# Redesigning a minibinder for a molybdopterin synthase subunit

Our target was the molybdopterin synthase sulfur carrier subunit from an Acidobacteriota bacterium.

Target sequence: MATDIVVEIVLFARIREVCDHKGHISVQVTDGARPVECFEVLCERFPGVRQFRSTLAVAVNEEYSDWEHVLCAGDVLSFIPPVSGG

Starting minibinder: PIADLFQRIDDAPSRDEAADLVGELVPPAGEVYEQLDALKELVRGDATLLAIVGRVEKTFNNLARGNTRYGNPDAAMIVRLALRAIRKAQQ

Every structure and binding outcome here was computed, and none has experimental support.

## Trial 1: Lys58Ala and Arg84Leu

We began with Lys58Ala and Arg84Leu. Lys58, on the binder's fourth helix, had rested against the target's Val83, while Arg84, on the fifth, had formed a salt bridge with the target's Glu62.

So here's the deal with this variant: it was predicted to bind far worse. The model could not place it reliably. Alanine has little reach and leucine cannot pair with a carboxylate, so either change might have been responsible.

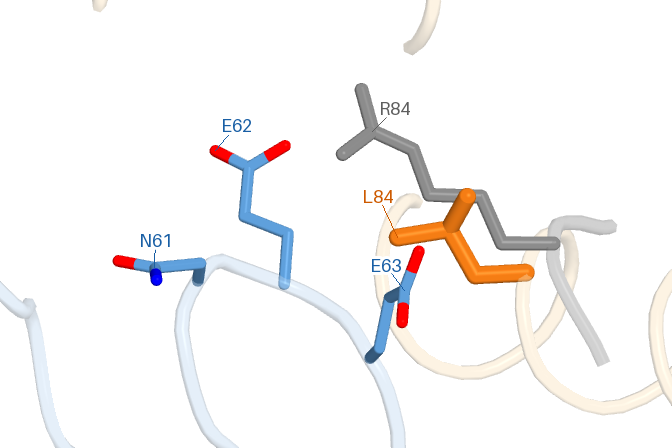
Arg84Leu beside the target's Asn61, Glu62 and Glu63, with the old side chain gray, the new one orange and target residues blue. These views use one predicted model apiece and draw its polar contacts as dashes; the description keeps to bonds found in a majority of the models.

## Trial 2: Arg69Pro and Tyr70Asp

Next came the loop between those helices, with Arg69Pro and Tyr70Asp. Arg69 had paired with the target's Glu17 while lying against the similarly charged Arg14. Tyr70 had touched the target's Phe12, Ala13 and Val83 and hydrogen-bonded to the Pro81 backbone.

Introduced into this binder, the pair was a large setback for predicted binding. No dependable complex emerged. Replacing an aromatic ring with a small charged group on a nonpolar patch was a plausible cause.

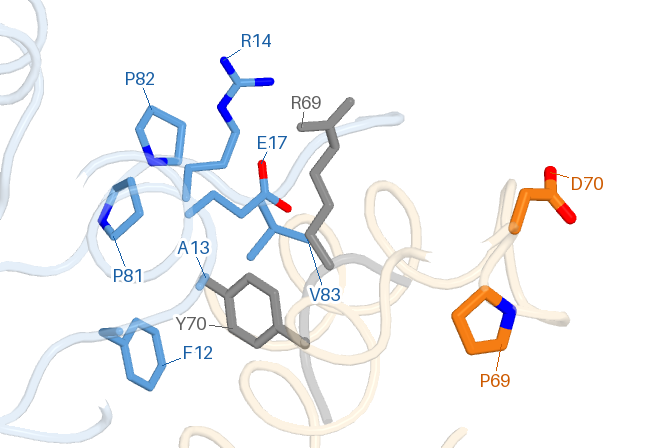
Tyr70Asp and Arg69Pro, overlaid on the earlier pose, near the target's Phe12, Ala13, Arg14, Glu17 and Val83.

## Trial 3: Gly71Gln and Leu81Arg

Here we had Gly71Gln and Leu81Arg. The loop glycine had made no consistent contact, while Leu81, on the fifth helix, had nestled among the target's Ala59, Glu62, Glu63, Tyr64 and Ile80.

Per the model, binding moved sharply downward from the baseline, and the docking became uncertain. Despite the nearby glutamates, arginine may have been too long and polar for leucine's place, though the loop change could also have mattered.

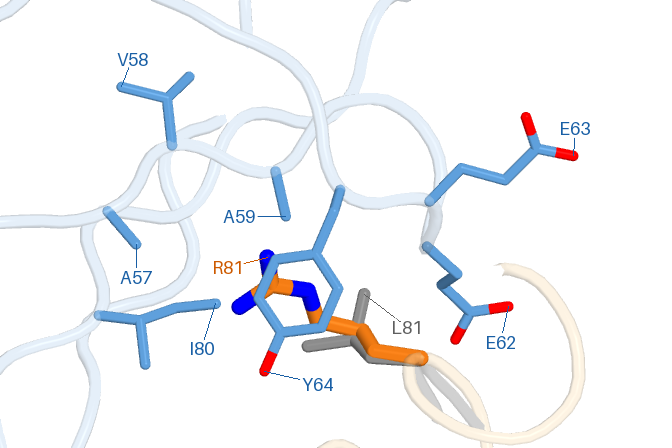
Leu81Arg, overlaid on the earlier pose, among the target's Ala59, Glu62, Glu63, Tyr64 and Ile80.

## Trial 4: Tyr70Trp and Asp74Leu

Tyr70Trp enlarged the ring lying on the target's Phe12, Ala13 and Val83. Asp74Leu replaced a fifth-helix residue that had touched the target's Phe12 and formed a salt bridge with Arg16.

With these changes, the binder was expected to engage the target much less readily. It had no trustworthy pose. Leucine gave up the charge pairing, and tryptophan may have crowded the site.

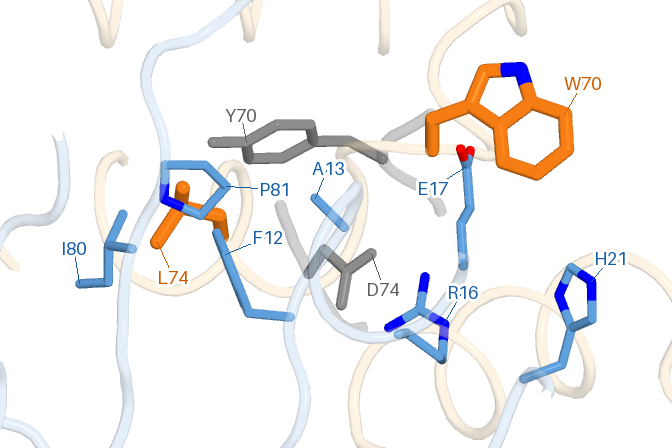
Tyr70Trp and Asp74Leu, overlaid on the earlier pose, near the target's Phe12, Ala13, Arg16 and Pro81.

## Trial 5: Arg55Tyr and Arg69Pro

Now consider Arg55Tyr with Arg69Pro. Arg55, on the fourth helix, had leaned on the target's Val83, and Arg69 had sat by the target's Arg14 and Glu17.

In our computational screen, the pair was predicted to leave binding about unchanged, so the baseline stayed. Tyr55 spread over the target's Ile80, Pro82 and Val83 and hydrogen-bonded to the Pro81 backbone, a bond the binder's Tyr70 lost. Pro69 touched the target's Arg14 and Glu17, and its backbone bonded to Arg16. Gains and losses may have cancelled. Since proline was tolerated here, Tyr70Asp became the likelier cause in trial 2.

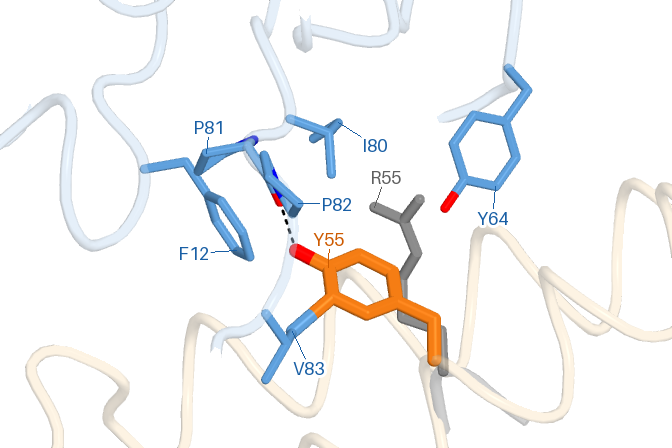
Arg55Tyr beside the target's Ile80, Pro81, Pro82 and Val83.

## Trial 6: Met77Leu and Arg84Tyr

Met77Leu and Arg84Tyr both fell on the fifth helix. Met77 had lain against the target's Phe12, and Arg84 had paired with the target's Glu62.

The story with this variant was much weaker predicted binding, with no well-defined complex. Again the positive charge facing Glu62 was gone, though branched leucine might also have fitted less well than flexible methionine.

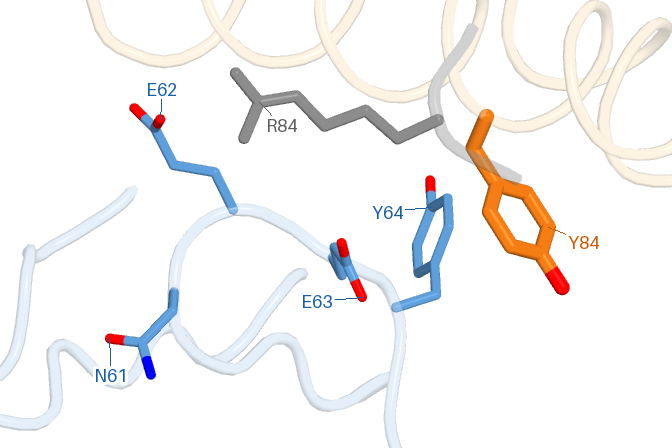
Arg84Tyr, overlaid on the earlier pose, near the target's Glu62, Glu63 and Tyr64.

## Trial 7: Ile52Arg and Tyr70Phe

Ile52Arg replaced a fourth-helix residue that had touched the target's Tyr64. Tyr70Phe removed the hydroxyl from the ring that had bonded to the target's Pro81 backbone.

Together they were a major setback for modelled binding, leaving the binder's position unresolved. Putting a charge in place of a nonpolar contact was one possible cause, and losing the hydroxyl was another.

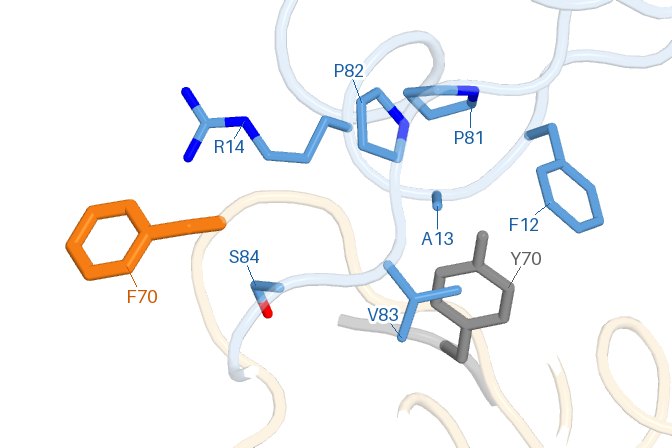
Tyr70Phe, overlaid on the earlier pose, near the target's Phe12, Ala13, Pro81 and Val83.

## Trial 8: Ala82Arg and Arg84Gln

Back on the fifth helix, we had Ala82Arg and Arg84Gln. Ala82 had only grazed the target's Tyr64, while Arg84 had held the salt bridge to the target's Glu62.

According to the model, binding fell far below the baseline. No reliable arrangement appeared. Glutamine is polar but neutral, and a bulky arginine two positions away apparently could not stand in for the missing charge.

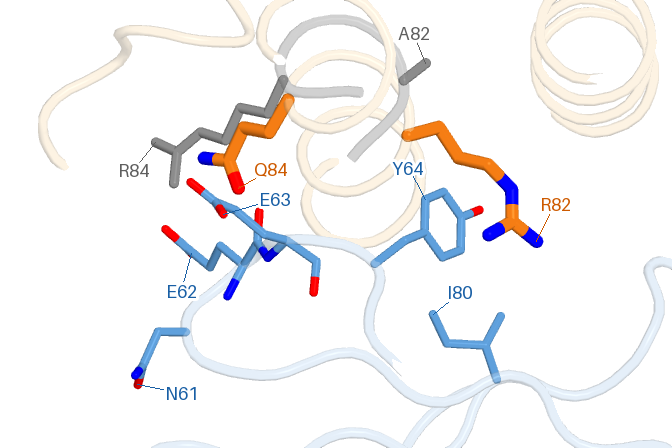
Arg84Gln and Ala82Arg, overlaid on the earlier pose, near the target's Glu62, Glu63, Tyr64 and Ile80.

## Trial 9: Arg69Pro and Gly71Asn

This trial paired Arg69Pro with Gly71Asn in the loop. Arg69 had faced both an opposite charge, the target's Glu17, and a like charge, Arg14. Gly71 had lacked any lasting contact.

So altered, the binder was predicted to bind more readily, and it became the baseline. Pro69 sat against the target's Ala13 and Arg14, with its backbone hydrogen-bonded to Arg16, which Asn71 just brushed. Removing the repulsion and stiffening the loop may have outweighed the lost salt bridge, but neither change was tested alone.

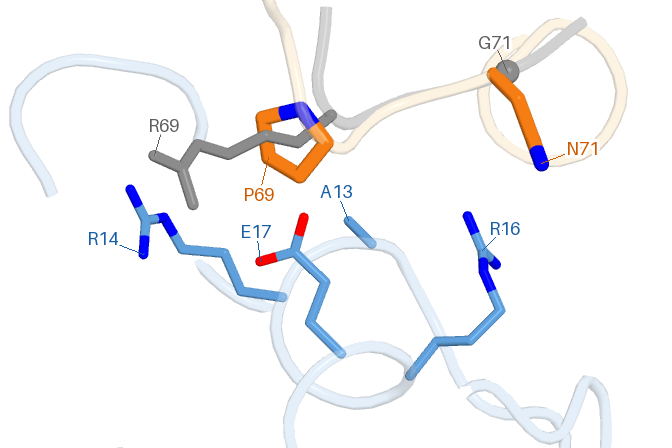
Arg69Pro and Gly71Asn beside the target's Ala13, Arg14, Arg16 and Glu17.

## Trial 10: Tyr70Phe and Asn71Arg

On that baseline came Tyr70Phe and Asn71Arg. Tyr70 had kept its contacts with the target's Phe12, Ala13, Val83 and Pro81 backbone, and Asn71 had lightly touched the target's Arg16.

Our screen predicted essentially unchanged binding, and neither change was kept. Phe70 retained only the target's Ala13 and Val83, Arg71 brought a like charge near Arg16, and the binder's Leu81 gained contact with the target's Ile80. The hydroxyl thus seemed dispensable in this setting, which cast more suspicion on Ile52Arg in trial 7.

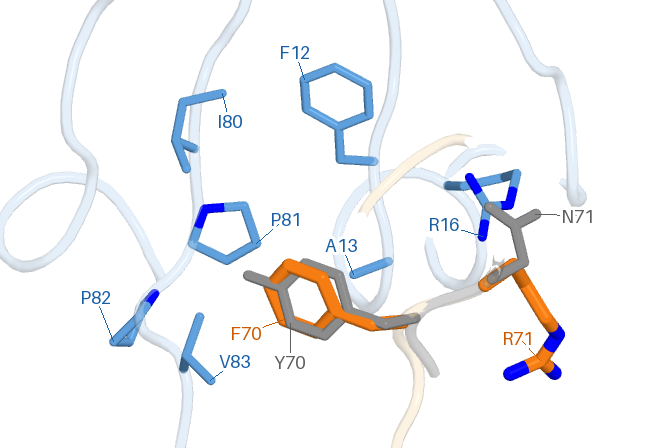
Tyr70Phe and Asn71Arg near the target's Phe12, Ala13, Arg16, Pro81 and Val83.

## Trial 11: Arg55Glu and Tyr70Ala

Arg55Glu reversed the charge of a side chain resting on the target's Ile80 and Val83. Tyr70Ala removed the ring covering the target's Phe12, Ala13 and Val83.

Here's how that variant fared: it was computed to bind far worse, without a credible pose. Both changes probably stripped cover from the nonpolar surface around Val83.

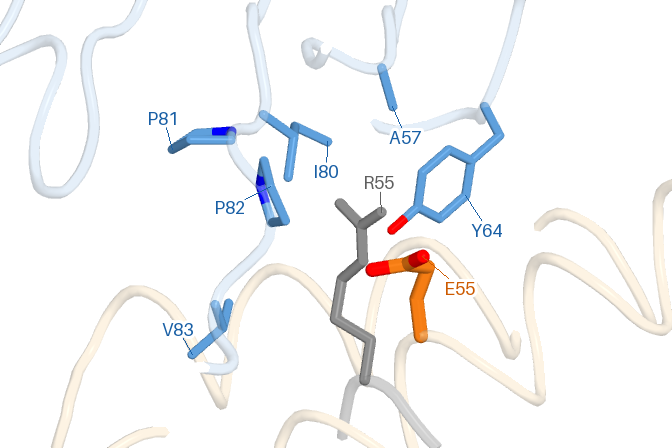
Arg55Glu near the target's Tyr64, Ile80, Pro81 and Val83.

## Trial 12: Lys58Leu and Arg84Lys

We then revisited our first two positions with Lys58Leu and Arg84Lys. Lys58 had touched the target's Val83, and Arg84 had been paired with the target's Glu62.

Introduced into the baseline, these changes were an improvement for predicted binding, and both were carried forward. Leu58 lay against Val83, a natural partner for a nonpolar side chain. Lys84 still touched Glu62, although without a salt bridge. Unlike leucine, tyrosine or glutamine, it preserved the positive charge, which may have been enough. The contacts did not reveal which change brought the gain.

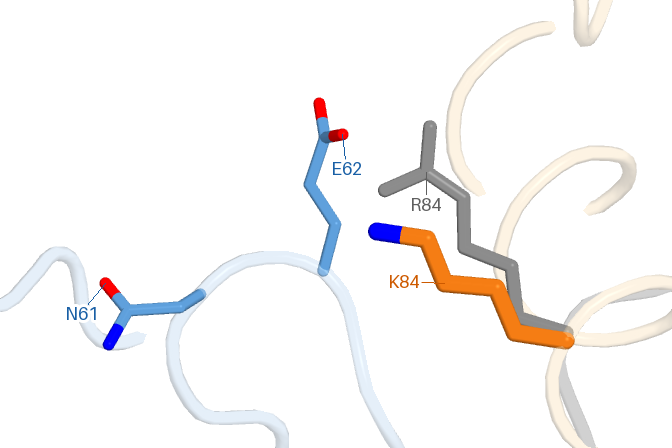
Arg84Lys beside the target's Asn61 and Glu62.

## Trial 13: Asp74Ile and Ala85Gly

Asp74Ile and Ala85Gly were both on the fifth helix. Asp74 had touched the target's Phe12, hydrogen-bonded to the Ala13 backbone and paired with Arg16. Ala85 had no regular partner.

Modelled binding dropped steeply from the baseline, and no convincing complex formed. As in trial 4, a nonpolar residue at position 74 could not keep aspartate's polar interactions. Glycine may also have loosened the helix.

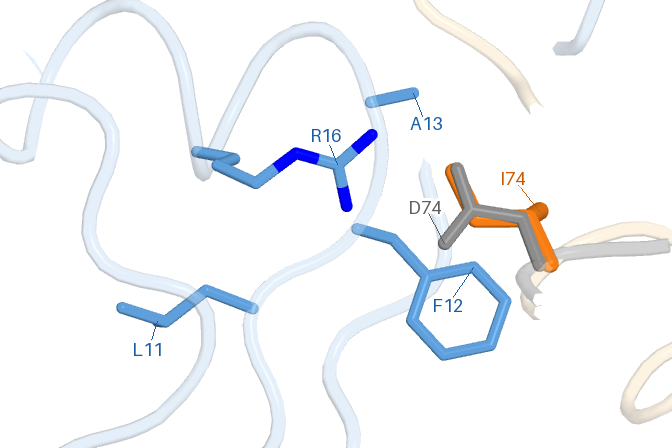
Asp74Ile, overlaid on the earlier pose, near the target's Phe12, Ala13 and Arg16.

## Trial 14: Pro69His and Arg80Glu

Pro69His replaced the loop residue that had met the target's Ala13, Arg14 and Arg16. Arg80Glu replaced a fifth-helix residue that had formed a salt bridge with the target's Glu62.

Carrying both, the binder was predicted to bind far less readily, and its placement was doubtful. Glu80 would have turned attraction to Glu62 into repulsion, while histidine may have relaxed the loop.

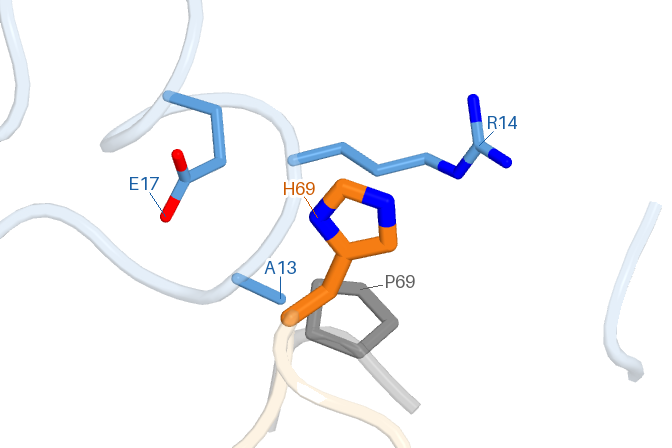
Pro69His near the target's Ala13, Arg14 and Glu17.

## Trial 15: Ile78Asp and Lys84Arg

Now take Ile78Asp and Lys84Arg, on the fifth helix. Ile78 had rested on the target's Phe12, and Lys84 on the target's Glu62.

In our screen, the pair was predicted to strengthen binding, giving a new baseline. Arg84 restored the salt bridge to Glu62 and also reached the target's Glu63, while Asp78 only skimmed Phe12.

Contacts shifted elsewhere too. The binder's Arg15 met the target's Val10, and the binder's Leu58 and Asn61 engaged the target's terminal Gly86. Meanwhile, the binder's Asn62, Tyr70 and Leu81 lost their respective contacts with the target's Val83, Pro81 and Ala59. The restored bridge or this resettling might explain the gain, but neither change could be credited alone.

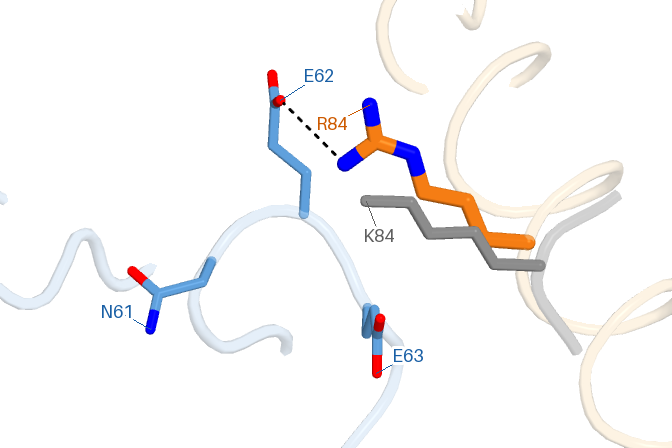
Lys84Arg beside the target's Asn61, Glu62 and Glu63.

## Trial 16: Arg55Phe and Met77Val

Arg55Phe replaced a residue that had touched the target's Val83 and hydrogen-bonded to the Pro81 backbone. Met77Val shortened a side chain spanning the target's Phe12 and Glu62.

The verdict on this variant was far poorer predicted binding, with no secure pose, so the baseline stood. Unlike arginine or tyrosine, phenylalanine could not donate that hydrogen bond. Valine also has less reach than methionine and suits helices less well, so either change could have hurt.

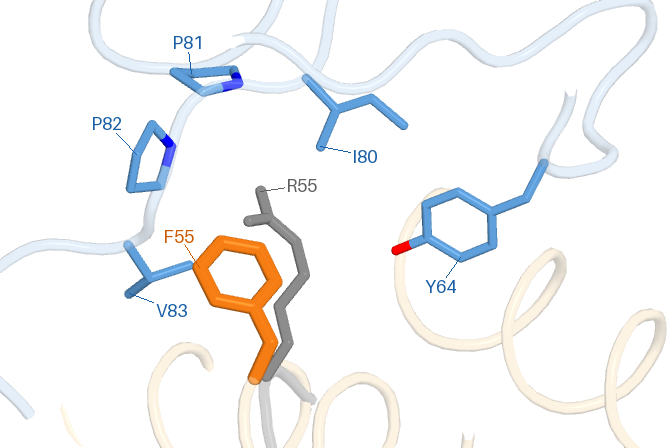
Arg55Phe, overlaid on the earlier pose, near the target's Ile80, Pro81, Pro82 and Val83.

## What the predictions favored

The best design came from trial 15. It carried Lys58Leu, Arg69Pro, Gly71Asn and Ile78Asp, with position 84 back at arginine. Its interface was modelled with confidence, and its predicted binding was far better than at the start.

Final sequence: PIADLFQRIDDAPSRDEAADLVGELVPPAGEVYEQLDALKELVRGDATLLAIVGRVELTFNNLARGNTPYNNPDAAMDVRLALRAIRKAQQ

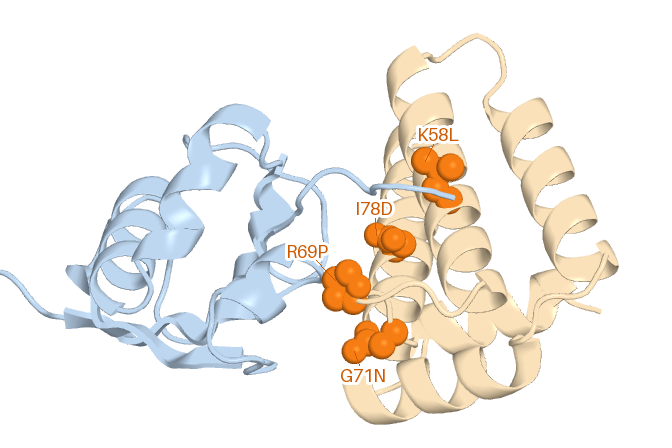
The final complex, with the target pale blue, the binder pale orange and side chains that differ from the start as orange spheres.

So what did this target want? Changes always came in pairs, so these preferences are inferences. Facing the target's Glu62, the predictions favored positive charges at binder positions 80 and 84, with nonpolar Leu81 and Ile52 against the target's Tyr64.

Around the target's Phe12, Ala13 and Arg16, they favored aspartate at binder position 74, methionine at 77 and a loop with proline at 69, a tyrosine-sized ring at 70 and asparagine at 71. In the final model, that asparagine hydrogen-bonded to Arg16. Binder position 78 did not need to stay nonpolar.

Along the target's tail, they favored leucine at binder position 58 against Val83, and a large hydrogen-bond donor at 55 for the Pro81 backbone. The binder's Asn61, Asn62 and Arg65 bonded to the tail's backbone, and its Arg15 paired with the target's Glu8, though none of these was varied.

The predictions argued against neutralizing or reversing the binder's charges at 74, 80 and 84, putting arginine at 52 or 81, shortening Met77, or replacing the ring at 70 with anything much smaller or larger.